Designing a nanobody against an ArsR/SmtB family transcription factor

The surface covered by this nanobody is a patch of helices and adjoining loops, where arginines and glutamates mingle with tyrosines and aliphatic side chains. It belongs to an ArsR/SmtB family transcription factor from Pseudonocardia nigra.

Target sequence: MGGRDVEKVFAALGDSTRLKLLRYVLHEEHSVSRCTEYVGLSQGAVSKQLTALARAGVLVRRRANRRTYYRVAEPEVLERMLADAESFLPRTPE

Starting nanobody: EVQLVESGGGVVQPGGSLRLSCVASRIIVGDRWMAWYRQTPGNQRDWLATITRSGSIEYADSVKGRFTVSRDNAKNTVYLQMNSLRPEDTALYYCRDLRTGYWGQGTLVTVSS

In silico complex, binder last:
């Protein structure tokens, strides 16, 4: 089975909306509707982004009670990746 | 060795407030993603909030609007301000340095009438 390129994982993370969604679902599973409220875009746009993250293996999708939920597949791994990536940035002035 | 010391726990009535402190040594809290968790007996630790290096904060839905995270880099301390406390907030509260995964020893909060 393919699905092997770390490049695909990094490409999935290279979007500001997807990073915002990942922060929101990092520690708590949330429905598509809650994610939509959080980012303030259309539900179709948010669903598309969550689907892309799931196809990259970053999120896991679960259907229950006529709703679709997403959680991070490896929350501690993703959290460290995000924190380490932030270390490349200069500090934000106050 | 990274050391994290939580304090400020105690007994409080429902509706009350507490402020927890997490004093760090051997790391700089302002350079880290720092988080608060809590644990009741027999259960896994529940994530409550994370503050990033840039100061961005995310909260668990169960505490959003009632709990506030802040930090004081001069004191190398992260705080958890807990308002409108409920009996279900009774737990052992931990802070965590997410880079190393180290935990503090915890501070006990009891909310009871």
């Amino acid at each position: 089975m393919g699905g092997r390129d770390v490049e695909k994982v990094f490409a999935a993370l290279g979007d500001s909306t997807r990073l915002k969604l990942l922060r929101y679902v990092l520690h708590e599973e949330h429905s598509v509707s809650r994610c939509t409220e959080y980012v303030g875009l259309s539900q179709g746009a948010v669903s598309k982004q969550l689907t892309a993250l799931a196809r990259a293996g970053v999120l896991v999708r679960r259907r229950a009670n006529r709703r679709t939920y997403y959680r991070v597949a490896e929350p501690e791994v993703l959290e460290r990746m995000l924190a380490d990536a932030e270390s490349f940035l200069p500090r934000t002035p106050e | 060795e990274v050391q994290l010391v939580e304090s400020g726990g105690g007994v409080v009535q429902p509706g009350g407030s507490l402020r927890l402190s997490c004093v760090a040594s051997r790391i700089i809290v302002g350079d880290r993603w720092m988080a608060w968790y809590r644990q009741t007996p027999g259960n896994q630790r529940d994530w409550l909030a994370t503050i990033t290096r840039s100061g961005s904060i995310e909260y668990a839905d169960s505490v959003k609007g009632r709990f506030t995270v802040s930090r004081d880099n001069a004191k190398n301390t992260v705080y958890l301000q807990m308002n409108s406390l409920r009996p279900e907030d009774t737990a052992l509260y931990y802070c965590r340095d997410l880079r190393t995964g180290y935990w503090g020893q915890g501070t006990l909060v009891t909310v009871s009438s």

All structures and binding effects here are a prediction model's plausible estimates, and none has been measured. Residues are numbered sequentially along each chain, without an antibody numbering scheme. Each candidate makes swaps in the current lead, initially the starting nanobody.

1. Problem: Binder Asp31 in CDR1 forms a salt bridge with target Arg91, and Tyr59 in CDR2 grazes target Glu28. What do D31Y and Y59F do? Solution: Predicted binding is reduced, and the starting design stays. No reliable pose emerges. The missing salt bridge is a plausible cause, though either swap could contribute.

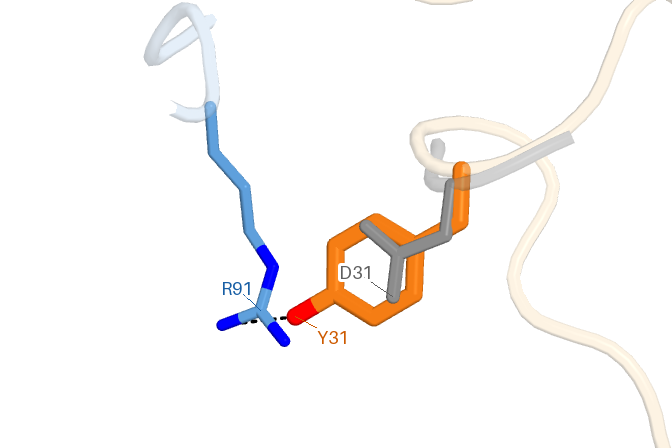
D31Y beside target Arg91, with the old side chain gray, the new one orange and the target blue. These views use one predicted model apiece and draw its polar contacts as dashes; the description keeps to bonds found in a majority of the models.

2. Problem: Binder Ser54 in CDR2 hydrogen-bonds to target Glu86, while Arg99 in CDR3 pairs with target Asp84. How do S54L and R99E fare? Solution: Predicted binding is improved, and this becomes the current lead. Leu54 keeps the backbone hydrogen bond and rests against target Glu86, Leu89 and Arg91, while Glu99 only brushes target Arg80. Binder Thr52 and Asp61 gain hydrogen bonds to target Glu86 and Tyr24, respectively. Added nonpolar contact may help, but the swaps' contributions cannot be separated.

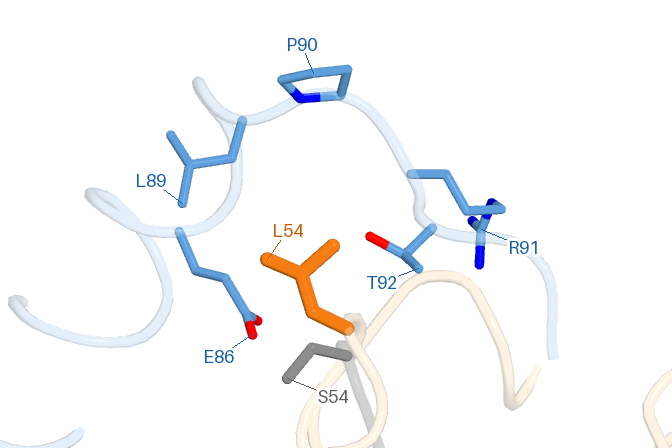
S54L among target Glu86, Leu89, Pro90, Arg91 and Thr92.

3. Problem: Binder Thr52 in CDR2 hydrogen-bonds to target Glu86, and Leu98 in CDR3 lies against target Glu79. What follows from T52A and L98D? Solution: The predicted effect is strongly negative, and both are dropped. The binder's placement is uncertain, but alanine lacks the bonding hydroxyl, and aspartate might repel target Glu79.

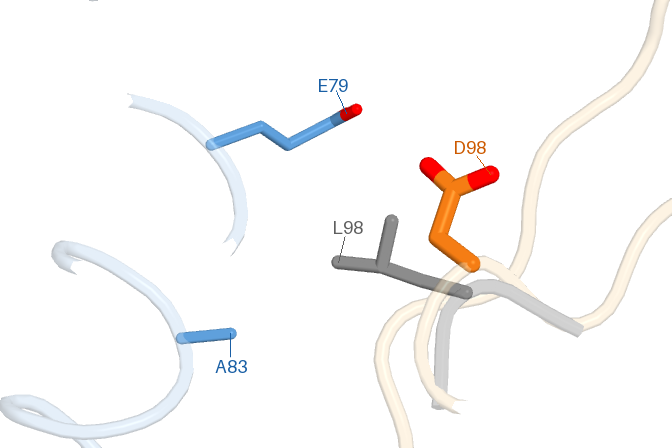
L98D laid onto the earlier design's pose, near target Glu79 and Ala83.

4. Problem: What if L98W alone replaces the binder leucine resting on target Glu79? Solution: This candidate is expected to be a much weaker binder and is set aside. It finds no convincing pose, perhaps because the rigid indole is too bulky here.

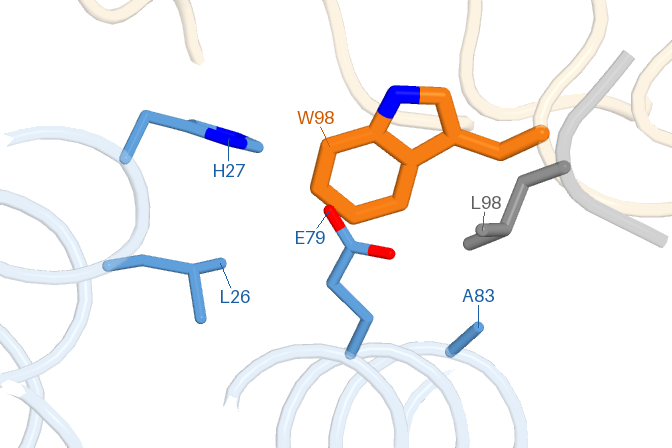
L98W with target Leu26, His27, Glu79 and Ala83.

5. Problem: In CDR2, Thr50 lightly touches target His27 and Glu79, and Thr52 bonds to target Glu86. What do T50N and T52D bring? Solution: Predicted binding is greatly reduced, so the current lead stands. The new contacts are unresolved, although repulsion between binder Asp52 and target Glu86 is a reasonable suspicion.

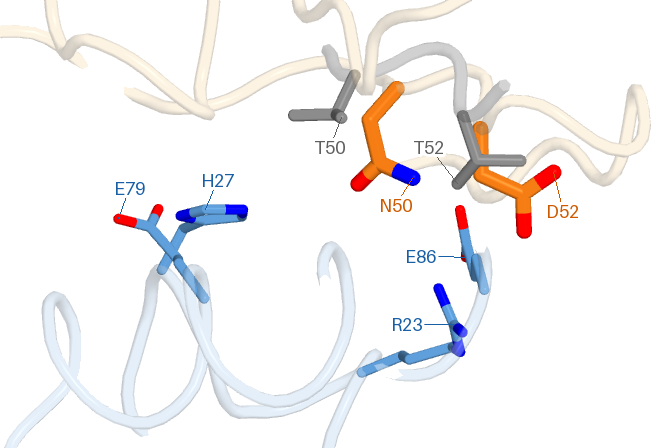
T52D and T50N with target Arg23, His27, Glu79 and Glu86.

6. Problem: Binder Asp31 still pairs with target Arg91. How does D31Y fare on its own? Solution: The predicted effect is strongly negative, and aspartate stays. No dependable complex is modelled. This isolated swap suggests that the negative charge matters, though tyrosine's bulk could also be responsible.

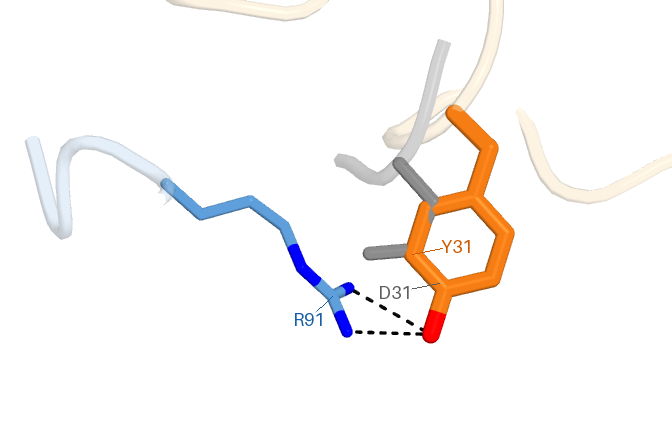
D31Y next to target Arg91.

7. Problem: Binder Leu54 lies against target Glu86, Leu89 and Arg91, and binder Leu98 against target Glu79. What happens with L54F and L98M? Solution: A much weaker binder is expected, and both leucines remain. The pose is indeterminate. Both swaps preserve hydrophobic character, so shape probably matters at one or both sites.

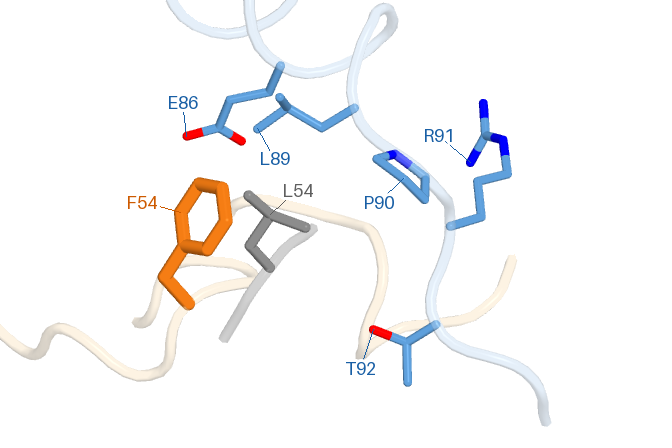
L54F with target Glu86 and Leu89 through Thr92.

8. Problem: The backbone of binder Leu54 hydrogen-bonds to target Glu86, while Arg96 in CDR3 just reaches target Glu76. What comes of L54P and R96W? Solution: Predicted binding is sharply reduced, and neither is kept. No clear arrangement emerges. Proline cannot donate a backbone hydrogen bond, which may explain the loss, while tryptophan's share is unknown.

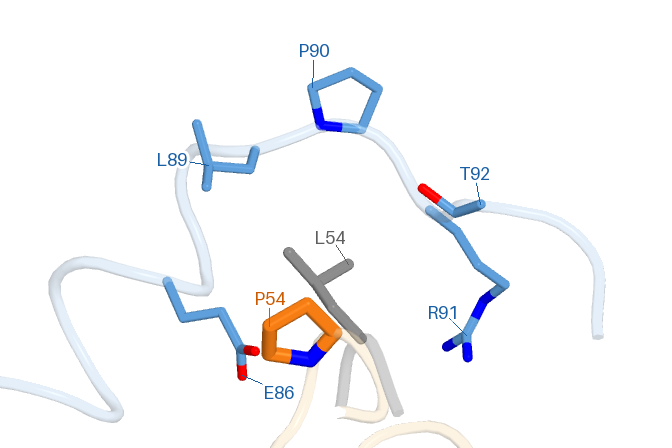
L54P laid onto the earlier design's pose, beside target Glu86 and Leu89 through Thr92.

9. Problem: Gly30 in CDR1 makes a backbone hydrogen bond to target Arg91, and binder Leu98 meets target Glu79. How do G30E and L98Y perform? Solution: The predicted effect is strongly negative, leaving the current lead in place. Glu30 keeps the bond and leans on target Arg91, while Tyr98 contacts target Glu79 and Ala83. These contacts do not explain the loss.

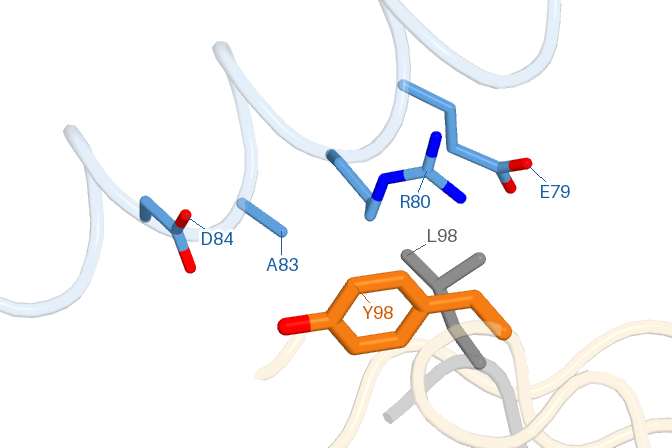
L98Y with target Glu79, Arg80, Ala83 and Asp84.

10. Problem: Binder Asp31 pairs with target Arg91, while Glu58 in CDR2 touches target Arg23 and hydrogen-bonds to target Tyr38. What do D31Y and E58S yield? Solution: Predicted binding is greatly reduced, and the candidate is discarded. Its pose is unreliable. D31Y alone could account for this, so little is learned about serine.

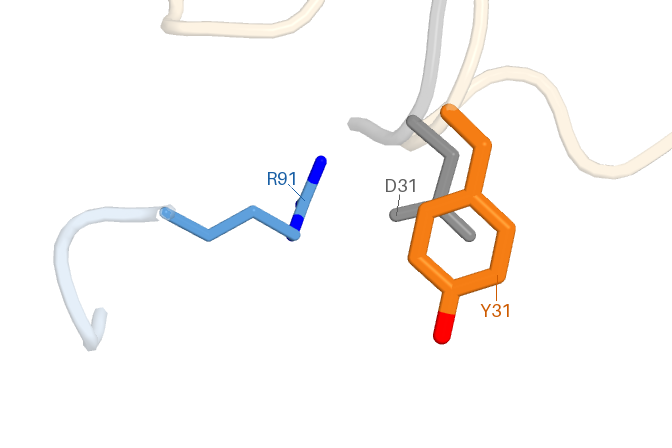
D31Y shown with target Arg91.

11. Problem: Trp33 in CDR1 covers target Glu79, Leu82, Ala83 and Glu86, hydrogen-bonding to the last, and binder Glu58 meets target Arg23 and Tyr38. What about W33M with E58Y? Solution: This is expected to be a far weaker binder and is not adopted. It cannot be placed with confidence. Methionine lacks the indole's broad face and donor nitrogen, a likely cost, though E58Y may contribute.

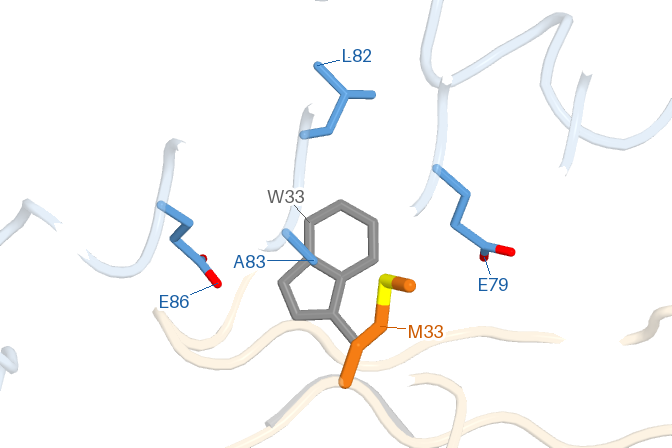
W33M laid onto the earlier design's pose, with target Glu79, Leu82, Ala83 and Glu86.

12. Problem: Arg53 in CDR2 hydrogen-bonds to the backbones of target Glu86 and Leu89, and sits near the like charge of target Arg91. What does R53I do? Solution: Predicted binding is reduced, so arginine stays. Ile53 keeps its own backbone bond to target Glu86 and touches target Arg91, but the side-chain bonds vanish and binder Trp33 loses its packing against target Glu86. These losses apparently outweigh any relief from repulsion.

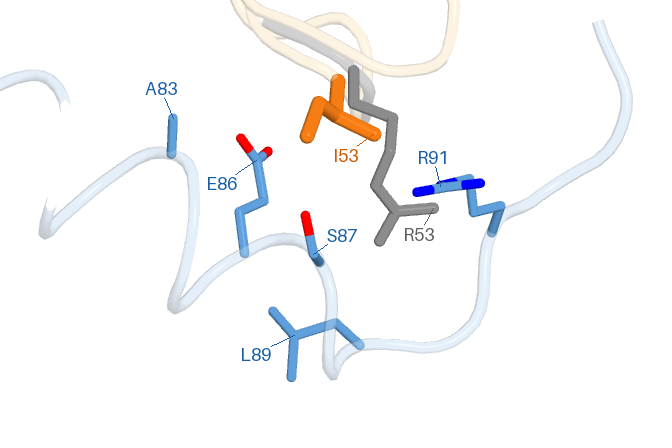
R53I among target Ala83, Glu86, Ser87, Leu89 and Arg91.

13. Problem: In CDR2, Ser56 has no lasting partner, while Glu58 contacts target Arg23 and Tyr38. What results from S56D and E58D? Solution: The predicted effect is positive, and both swaps enter the current lead. Each aspartate forms a salt bridge with target Arg23, although the hydrogen bond to target Tyr38 disappears, as does that between binder Thr52 and target Glu86. Charge pairing probably drives the gain, with neither swap's share isolated.

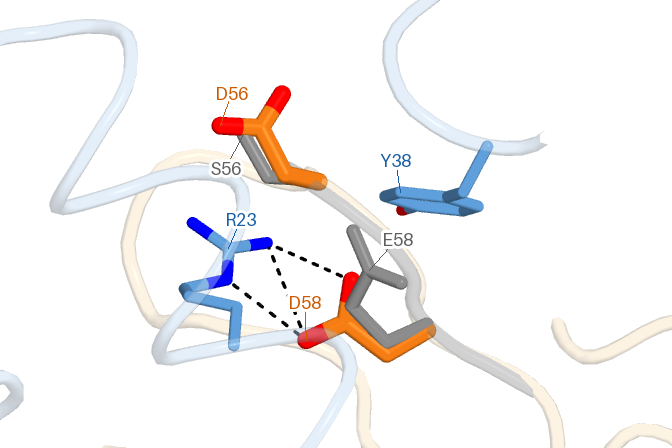
E58D and S56D with target Arg23 and Tyr38.

14. Problem: Binder Leu54 now rests on target Glu86 and Leu89, with its backbone bond intact. How does L54Y fare? Solution: A much weaker binder is expected, and leucine is retained. No settled pose is found. An aromatic ring may fit poorly here, consistent with the candidate carrying L54F.

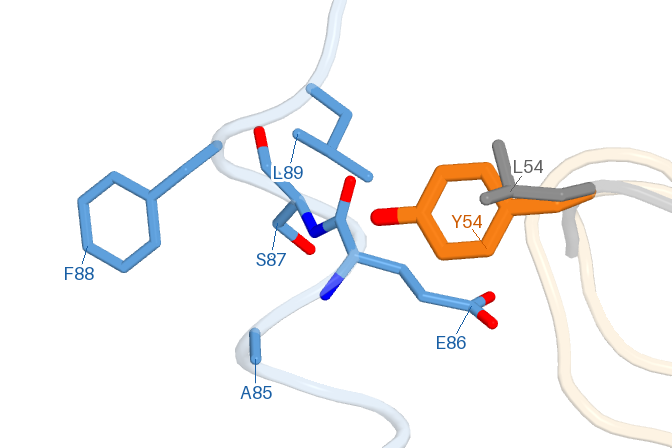
L54Y laid onto the earlier design's pose, alongside target Ala85 through Leu89.

15. Problem: Binder Arg96 makes only glancing contact with target Glu76. What is the effect of R96Y? Solution: Predicted binding is improved, making this the current lead. Tyr96 has no persistent target contact, and binder Asp56 now lies near the like charge of target Glu86. The contacts leave the gain unexplained, though an effect on CDR3 shape is possible.

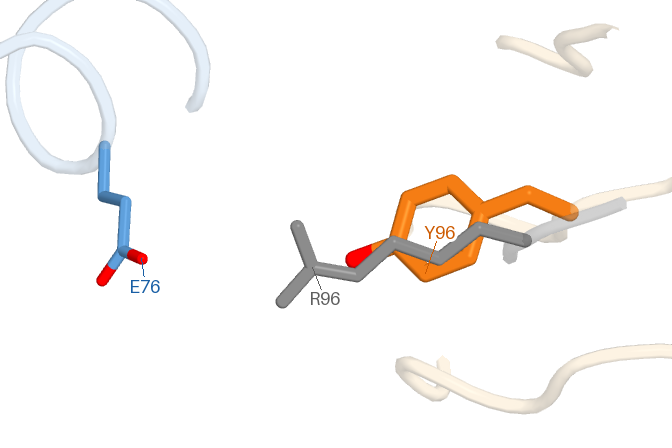
R96Y shown with target Glu76.

16. Problem: Binder Gly30 now skims target Arg91, while binder Leu98 presses on target Glu79 and makes a backbone hydrogen bond to target Arg80. What do G30S and L98G produce? Solution: Predicted binding is greatly reduced, and both are rejected. Ser30 still skims target Arg91, but Gly98 scarcely reaches target Glu79 and Arg80. Lost packing and a looser CDR3 are plausible causes, though G30S may contribute.

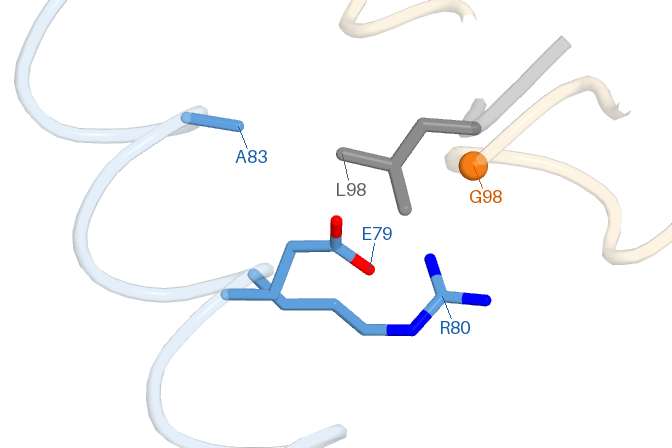
L98G with target Glu79, Arg80 and Ala83.

The best design is candidate 15, carrying S54L, S56D, E58D, R96Y and R99E. It is expected to be a much stronger binder than the start, and its interface is modelled with moderate confidence.

Final nanobody: EVQLVESGGGVVQPGGSLRLSCVASRIIVGDRWMAWYRQTPGNQRDWLATITRLGDIDYADSVKGRFTVSRDNAKNTVYLQMNSLRPEDTALYYCYDLETGYWGQGTLVTVSS

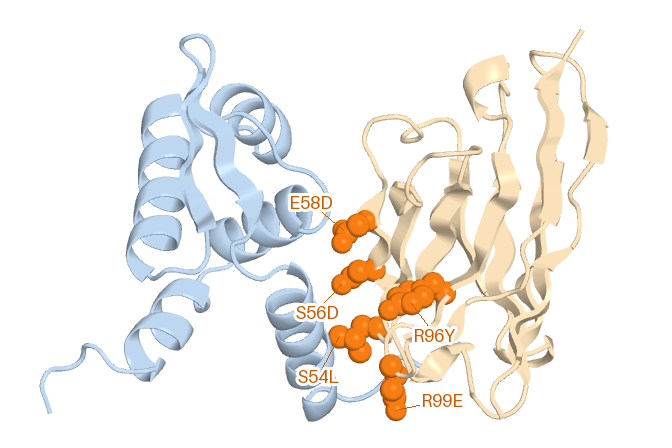
The whole final complex, with the target pale blue, the binder pale orange and side chains that differ from the start as orange spheres.

The predictions favor an interface centered on target Glu86. Binder Trp33 supplies a broad aromatic face, Thr52 a hydroxyl, Arg53 hydrogen bonds to the target backbone, and Leu54 a backbone bond and aliphatic packing. Nearby, binder Leu98 suits target Glu79. Every candidate replacing it fares much worse, although only tryptophan is tried alone.

Around this core, the predictions favor acidic binder residues facing target arginines: Asp31 at Arg91, Asp58 at Arg23 and framework Asp61 at Arg34. Binder Asp56 arrives with Asp58, but its salt bridge does not persist in the final model. The framework also sets Trp47 against target His27, and Arg71 and Asn73 against target Glu94. Tyrosine is preferred to arginine at binder position 96 for unclear reasons.

In the binder, the predictions argue against tyrosine at 31 or 54, isoleucine at 53 and tryptophan at 98. More tentatively, because the evidence comes from paired swaps, they discourage replacing Trp33 or Thr52, putting proline or phenylalanine at 54, and making 98 tiny or acidic.